# Editing a minibinder against a bacterial DUF1905 domain-containing protein

A methionine in a loop of the target, a bacterial DUF1905 domain-containing protein, lay against two helices of the starting design, an 88-residue minibinder. Around it, the site mixed hydrophobic side chains with lysines and arginines. All structures and outcomes described here were computed by modelling, and none was tested experimentally.

Target sequence: MKTYEFDAIIKGQELIDGAFIEFPYVVEEEFGTKGRVKVAVTFDGYEYRGSLVKMGHTCHILGITQKIRKEINKQPGEIVHVVLKKDEEPRVVEVPEDLQEELNKNIEAAEFFKSLSYTNQKKFVSWILSAKKAETRSKRIMDTIFMLKEKEVRP

Starting binder: ESIYNYIEFLENEEGIELIREGMKDKEKRRRLLRLLFKAINDGELSEEDKEEIRDLFKEMGAEELLSVDYDNEEILDVIVEIVDKALQ

Backbone model:
């Protein structure tokens, strides 16, 4: 697996509150695709998993979030050291703590949830996270447990 | 939704032009791009985020894009490519 190491200028996105760096190689030549490439990177040693995309630029770019910029104490206009490789790991759904606690109490639901595809796991989690009120979120968690015990694959 | 419908949309010049025209509105373009970059960079969209993207495509007249499953990585990749083509 090839690892890419380069310095890049952090550029600001005028239309949105965001920043990016340019990938200095041709993605189609390096990875065999014209589209999005998932990558595991470090920005000045800070680990991040993101994606190379074009989105109207002449080359592929990699977003560098505000959280990352705060962690490495850098702003647009400054240079960041990038170490990057294609991310071959399976995607894993981050389960919120409150949902995980209920799954821990219901082994049948937990086992069925674990058996679901990434997409279907993500649908349950996204549904729960979209609740604005705490009581709605709690109800969706308990409804999720019920649906999983009934072998439903999505909310 | 079949991913093939979205792949066909890439060759639908009239559909791409609808999105291009819609993105001439600076506010709509900013909102759409912010949400798509959120999906790409953070890997998560709230249901409210997804509804906002659907509303934006509806306002642009891109009705083929109203049922997109943003949790499906392959479908997300095609949607990003559609928007990228409209930005060219």
């Amino acid at each position: 697996m090839k690892t890419y190491e380069f310095d890049a200028i952090i550029k600001g996105q005028e239309l949105i509150d965001g920043a990016f760096i340019e990938f200095p190689y041709v993605v189609e030549e390096e990875f065999g695709t014209k589209g999005r490439v998932k990558v595991a990177v470090t920005f000045d040693g800070y680990e991040y998993r993101g994606s190379l995309v074009k989105m109207g630029h002449t080359c592929h770019i990699l977003g560098i979030t505000q959280k990352i910029r705060k962690e490495i104490n850098k702003q647009p206009g400054e240079i960041v050291h990038v170490v990057l490789k294609k991310d071959e790991e399976p995607r894993v759904v981050e389960v919120p703590e409150d949902l995980q606690e209920e799954l821990n109490k219901n082994i049948e639901a937990a086992e069925f949830f674990k058996s679901l595809s990434y997409t279907n796991q993500k649908k349950f989690v996204s549904w729960i996270l979209s609740a604005k009120k705490a009581e709605t979120r709690s109800k969706r968690i308990m409804d999720t447990i019920f649906m999983l015990k009934e072998k439903e694959v999505r909310p | 939704e079949s991913i093939y419908n979205y792949i066909e949309f890439l060759e639908n010049e009239e559909g791409i032009e609808l999105i291009r025209e819609g993105m001439k509105d600076k506010e709509k373009r900013r909102r759409l791009l912010r949400l798509l970059f959120k999906a790409i960079n953070d890997g998560e969209l709230s249901e409210e985020d997804k509804e906002e993207i659907r509303d934006l495509f509806k306002e642009m007249g891109a009705e083929e894009l109203l049922s997109v499953d943003y949790d499906n990585e392959e479908i997300l990749d095609v949607i990003v490519e559609i928007v990228d083509k409209a930005l060219q």

Binder helix 3 met target L15, I16, Y48, V53, M55 and I61, while helix 6 met target R36 and the loop from K54 to G56. Each mutant was made from the best design so far and compared with it.

## L to K at position 18 and N to D at position 41

Together, these edits were expected to enhance affinity, and both were carried forward. Position 18, in helix 2, made no steady target contact as either residue. In helix 3, binder D41 kept the backbone hydrogen bond that N41 had made with target Y48. The contacts did not explain the gain, and neither edit could be credited alone.

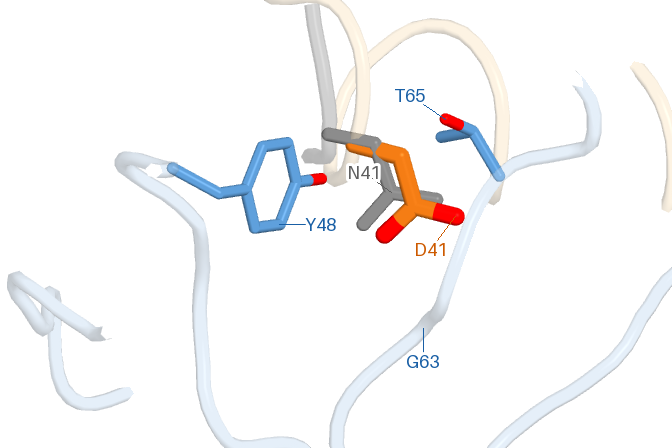
N to D at position 41 near target Y48, G63 and T65, with the old side chain in gray, the new one in orange and target residues in blue. The close-ups each come from a single predicted structure, whose polar contacts are dashed; the text follows the consensus of the predictions, so the two can differ.

## I to L at position 40

This helix 3 edit was expected to reduce affinity sharply and was not kept. Binder I40 had rested against target V53, whereas L40 lay against target R36 instead. Elsewhere, binder E73 lost a salt bridge with target R36, and binder V80 and D84 lost their packing against target M55 and K54, respectively. The weaker hold around the methionine may have contributed.

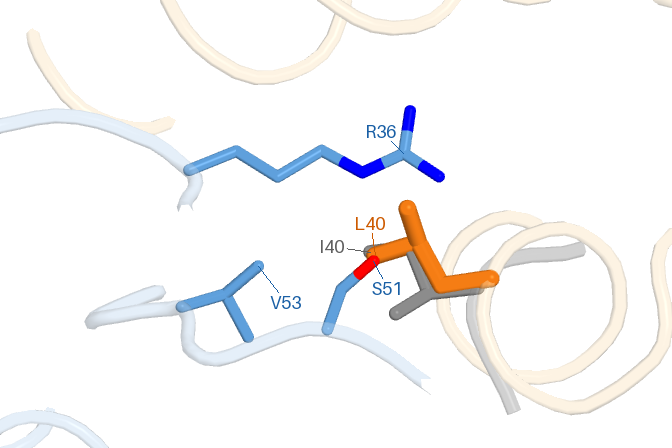
I to L at position 40 near target R36, S51 and V53, with the old binder overlaid on the new pose.

## R to I at position 30 and D to L at position 84

A large reduction in affinity was expected from this pair, and both edits were discarded. The mutant could not be placed reliably on the target. Previously, binder R30 in helix 3 had touched target L15, and D84 in helix 6 had hydrogen-bonded to the backbone of target M55 and G56. A leucine side chain cannot form such bonds, although this mutant could not separate the two edits' effects.

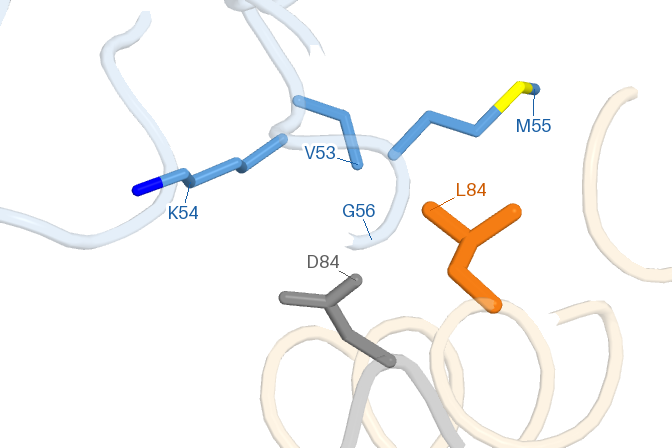
D to L at position 84 near target V53, K54, M55 and G56.

## R to K at position 29

Lysine here was expected to enhance affinity, and it joined the best design so far. Like the arginine before it, binder K29 in helix 3 lay against target L15. Both residues offer a hydrocarbon stem that can cover a leucine while the charged tip stays in water, but the unchanged contact left the gain unexplained.

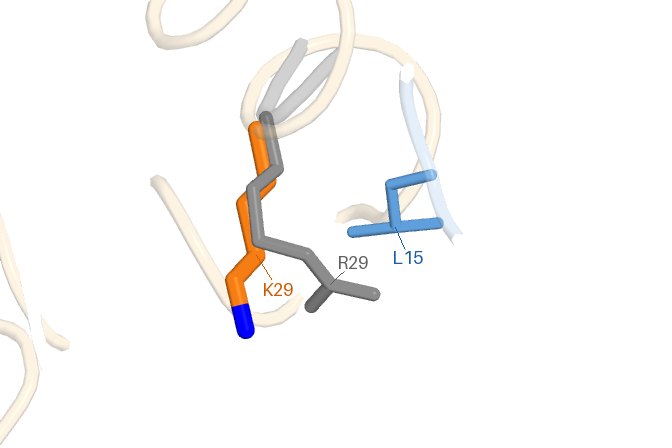
R to K at position 29 beside target L15.

## D to A at position 41

With this edit, affinity was expected to fall steeply, so D41 stayed. The backbone hydrogen bond with target Y48 disappeared, and alanine only grazed that residue. Binder I40 gained a contact with target R36. A methyl group was probably too small and nonpolar to hold this part of helix 3 against the target's strand.

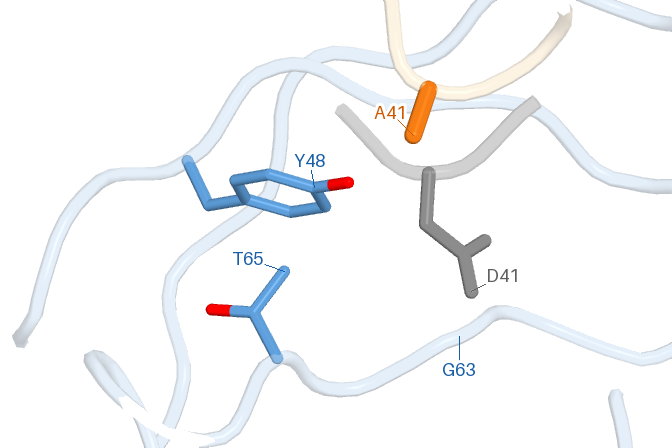
D to A at position 41 near target Y48, G63 and T65.

## I to L at position 40, with K29 present

On this background the edit was expected to enhance affinity, and it was retained. Binder L40 kept the contact that I40 had made with target V53 and also reached target R36, as did binder L76. The bond from binder D41 to target Y48 shifted from backbone to side chain. Binder E44 gained a salt bridge with target K122, while binder D69 and E73 lost theirs with target K123 and R36, respectively.

Leucine branches farther from the backbone than isoleucine and seemed useful when it spanned both V53 and R36. Only position 29 distinguished this mutant from the earlier L40 mutant, however, so the benefit appeared sensitive to context or to the modelled pose.

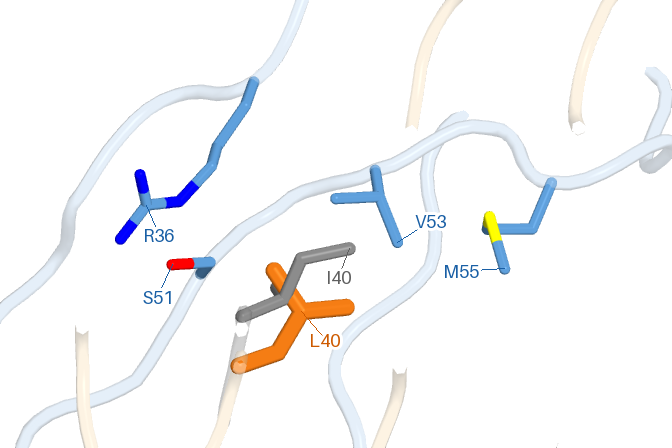
I to L at position 40 near target R36, S51, V53 and M55.

## R to I at position 30

Made alone, this edit was expected to reduce affinity greatly, and R30 remained. Isoleucine still touched target L15, but binder L76 and V80 lost contact with target R36 and V53, respectively. Binder D41 reverted to a backbone bond with target Y48, and binder E73 paired with target K38. These distant changes suggested a shift in how the binder sat.

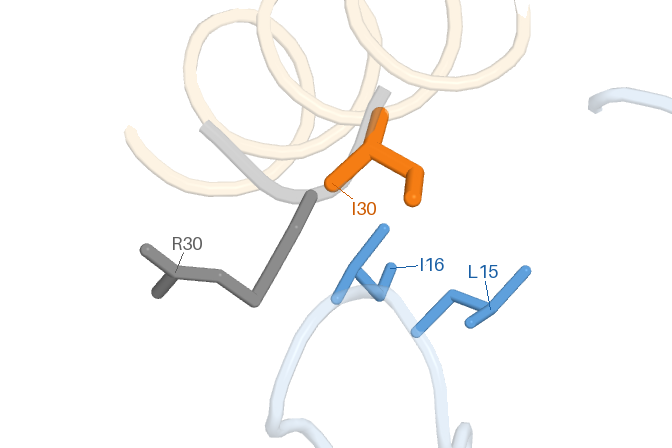
R to I at position 30 near target L15 and I16.

## D to E at position 41

The longer acid was expected to reduce affinity and was not adopted. Binder D41 had both touched target T65 and hydrogen-bonded to target Y48, whereas E41 kept only the T65 contact. Since the charge was unchanged, the extra methylene probably carried the carboxylate out of position for the bond.

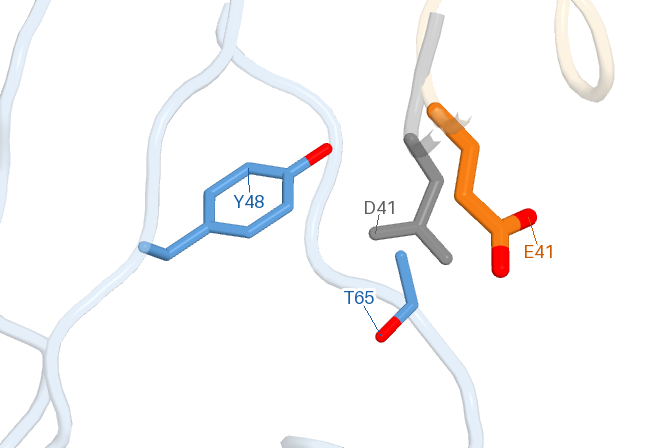
D to E at position 41 near target Y48 and T65.

## D to N at position 71

A marked loss of affinity was expected for this loop edit, which was set aside. Binder D71 had lain against target K123, but N71 merely brushed target T119. Binder F37 and L76 lost contact with target Q13 and R36, respectively, although binder D41 gained packing against target Y48 and binder E73 paired with target R36. Asparagine is about the size of aspartate, so lost attraction to the lysine was a plausible cause.

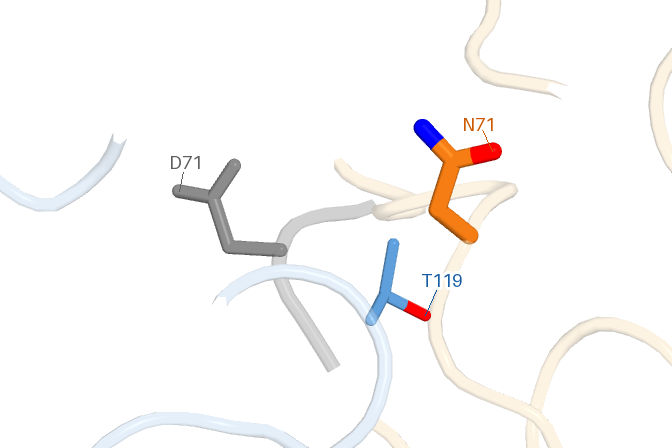
D to N at position 71 near target T119, with the old binder overlaid on the new pose.

## F to L at position 37 and E to Y at position 73

These edits were expected to reduce affinity severely, and neither was kept. No dependable binding arrangement emerged. Binder F37 in helix 3 had contacted target Q13, I16, M55 and I61, and the loop residue E73 had hydrogen-bonded to target T119. Leucine may have underfilled the aromatic ring's space, or the missing acid may have mattered, but the effects could not be separated.

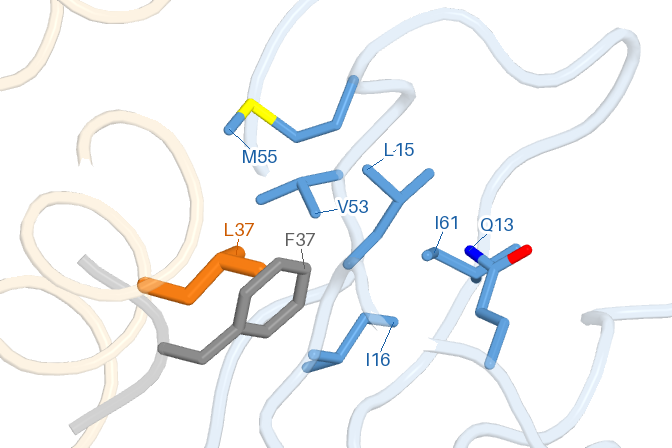
F to L at position 37 near target Q13, L15, I16, V53, M55 and I61.

## D to T at position 84

Threonine was expected to reduce affinity considerably, so the aspartate was retained. Binder T84 still touched target K54 and bonded to the backbone of target M55, but it lost the packing against M55 and the bond to G56. A carboxylate can accept hydrogen bonds from successive backbone amides, which a lone hydroxyl probably could not match.

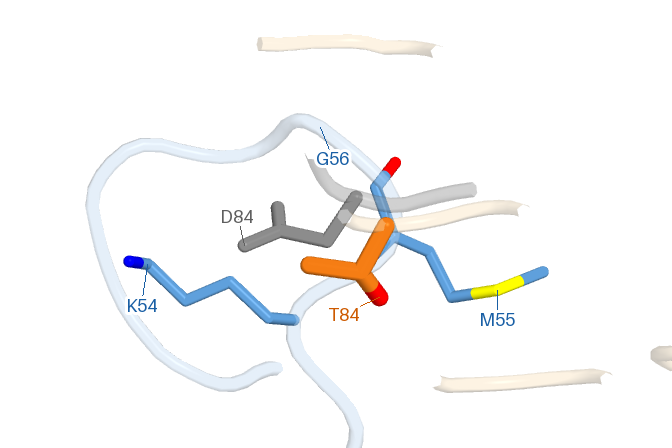
D to T at position 84 near target K54, M55 and G56.

## E to K at position 73

Reversing this charge was expected to reduce affinity drastically, and the edit was dropped. Binder E73 had bonded to target T119, while the mutant had no trustworthy placement. Across earlier models, the glutamate had also paired with target R36, K38 or R91. Such basic surroundings would be likely to favor an acid and repel a lysine.

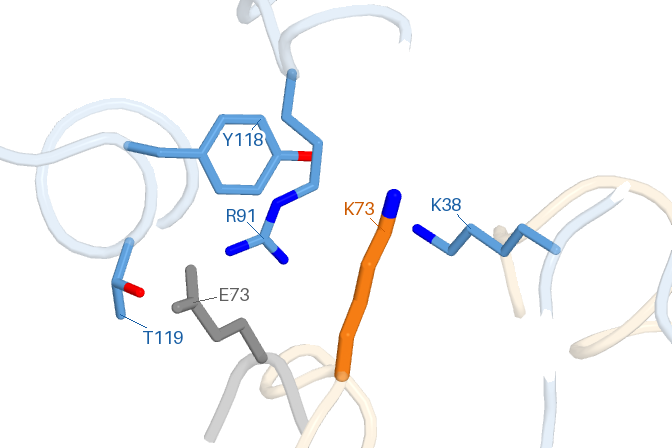
E to K at position 73 near target K38, R91, Y118 and T119, with the mutant overlaid on the earlier design's pose.

## R to K at position 30

This edit was expected to cause a large drop in affinity and was not carried forward. Lysine preserved both the charge and the contact with target L15. However, binder F37, E44 and L76 lost their contacts with target Q13, K122 and R36, respectively, while binder E73 paired with target K38. Positive charge alone apparently could not replace arginine.

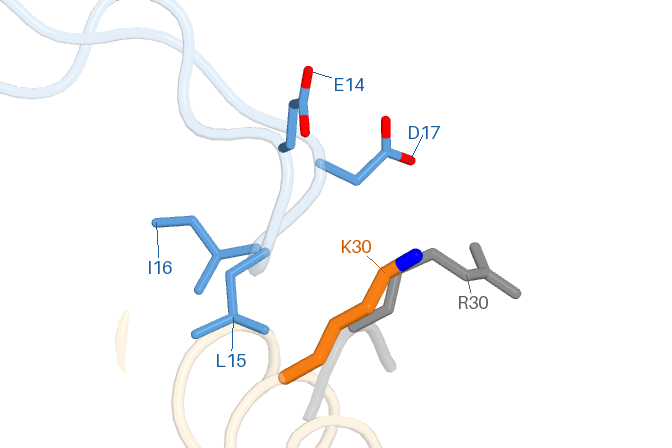
R to K at position 30 near target E14, L15, I16 and D17.

## R to Y at position 30

Affinity was expected to be much reduced with tyrosine, and R30 again stayed. Binder Y30 reached target I16 as well as L15, but binder K29 lost L15, and binder F37 exchanged target Q13 and I16 for V53. Binder D69 and E73 gained salt bridges with target K123 and K38, respectively. Every replacement made alone at position 30 kept L15 yet rearranged other contacts, so arginine may have steadied the pose by means these contacts did not reveal.

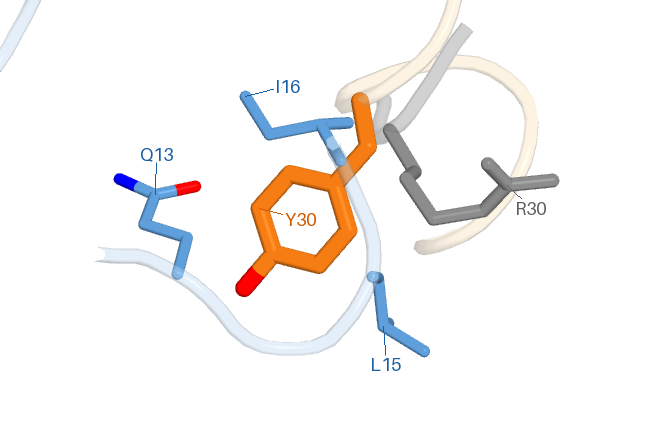
R to Y at position 30 near target Q13, L15 and I16, with the old binder overlaid on the new pose.

## D to E at position 77

This helix 6 edit was expected to reduce affinity substantially and was discarded. Binder D77 had lain against target R36 and formed a salt bridge with it, but the mutant could not be docked with any certainty. The pairing may have depended on the shorter reach of aspartate.

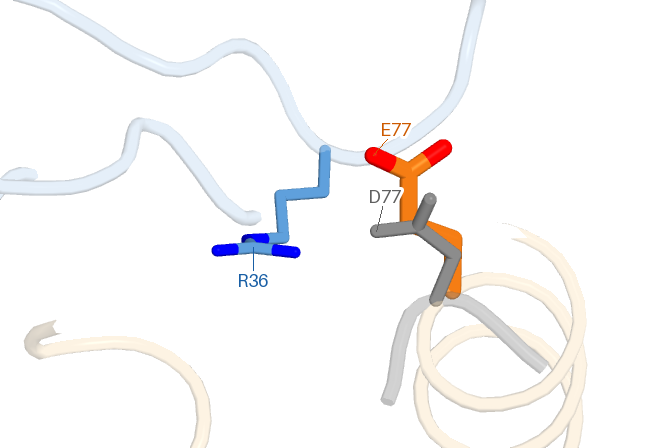
D to E at position 77 beside target R36, with the mutant overlaid on the earlier design's pose.

## The resulting design

The best design overall carried L to K at position 18, R to K at position 29, I to L at position 40 and N to D at position 41. Its interface was modelled with confidence, and it was expected to have greatly enhanced affinity over the starting binder.

Final binder: ESIYNYIEFLENEEGIEKIREGMKDKEKKRRLLRLLFKALDDGELSEEDKEEIRDLFKEMGAEELLSVDYDNEEILDVIVEIVDKALQ

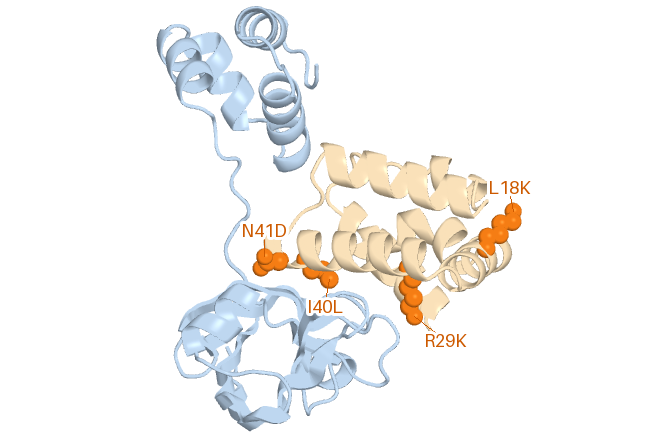
The whole final complex, with the target in pale blue, the binder in pale orange and side chains that differ from the start as orange spheres.

## What the target wanted from a binder

The predictions favored a hydrophobic center around target M55, formed by binder L36, F37, V80, V83 and L87, although none of these was edited alone. Beside it, leucine at position 40 was favored when it spanned target V53 and R36, with K29 present. Near target L15, the preference was for lysine at binder position 29 and arginine at position 30.

Around this center, the predictions favored well-placed acids on the binder: D84 against the backbone of target M55 and G56, D77 against R36, D41 against Y48, D71 near K123, and E73 near T119 and its basic neighbors. They argued against lengthening D41 or D77, removing the charge at position 41, 71 or 84, reversing it at position 73, or replacing R30. Even conservative edits were often expected to reduce affinity, which suggested that side-chain length and shape mattered alongside charge.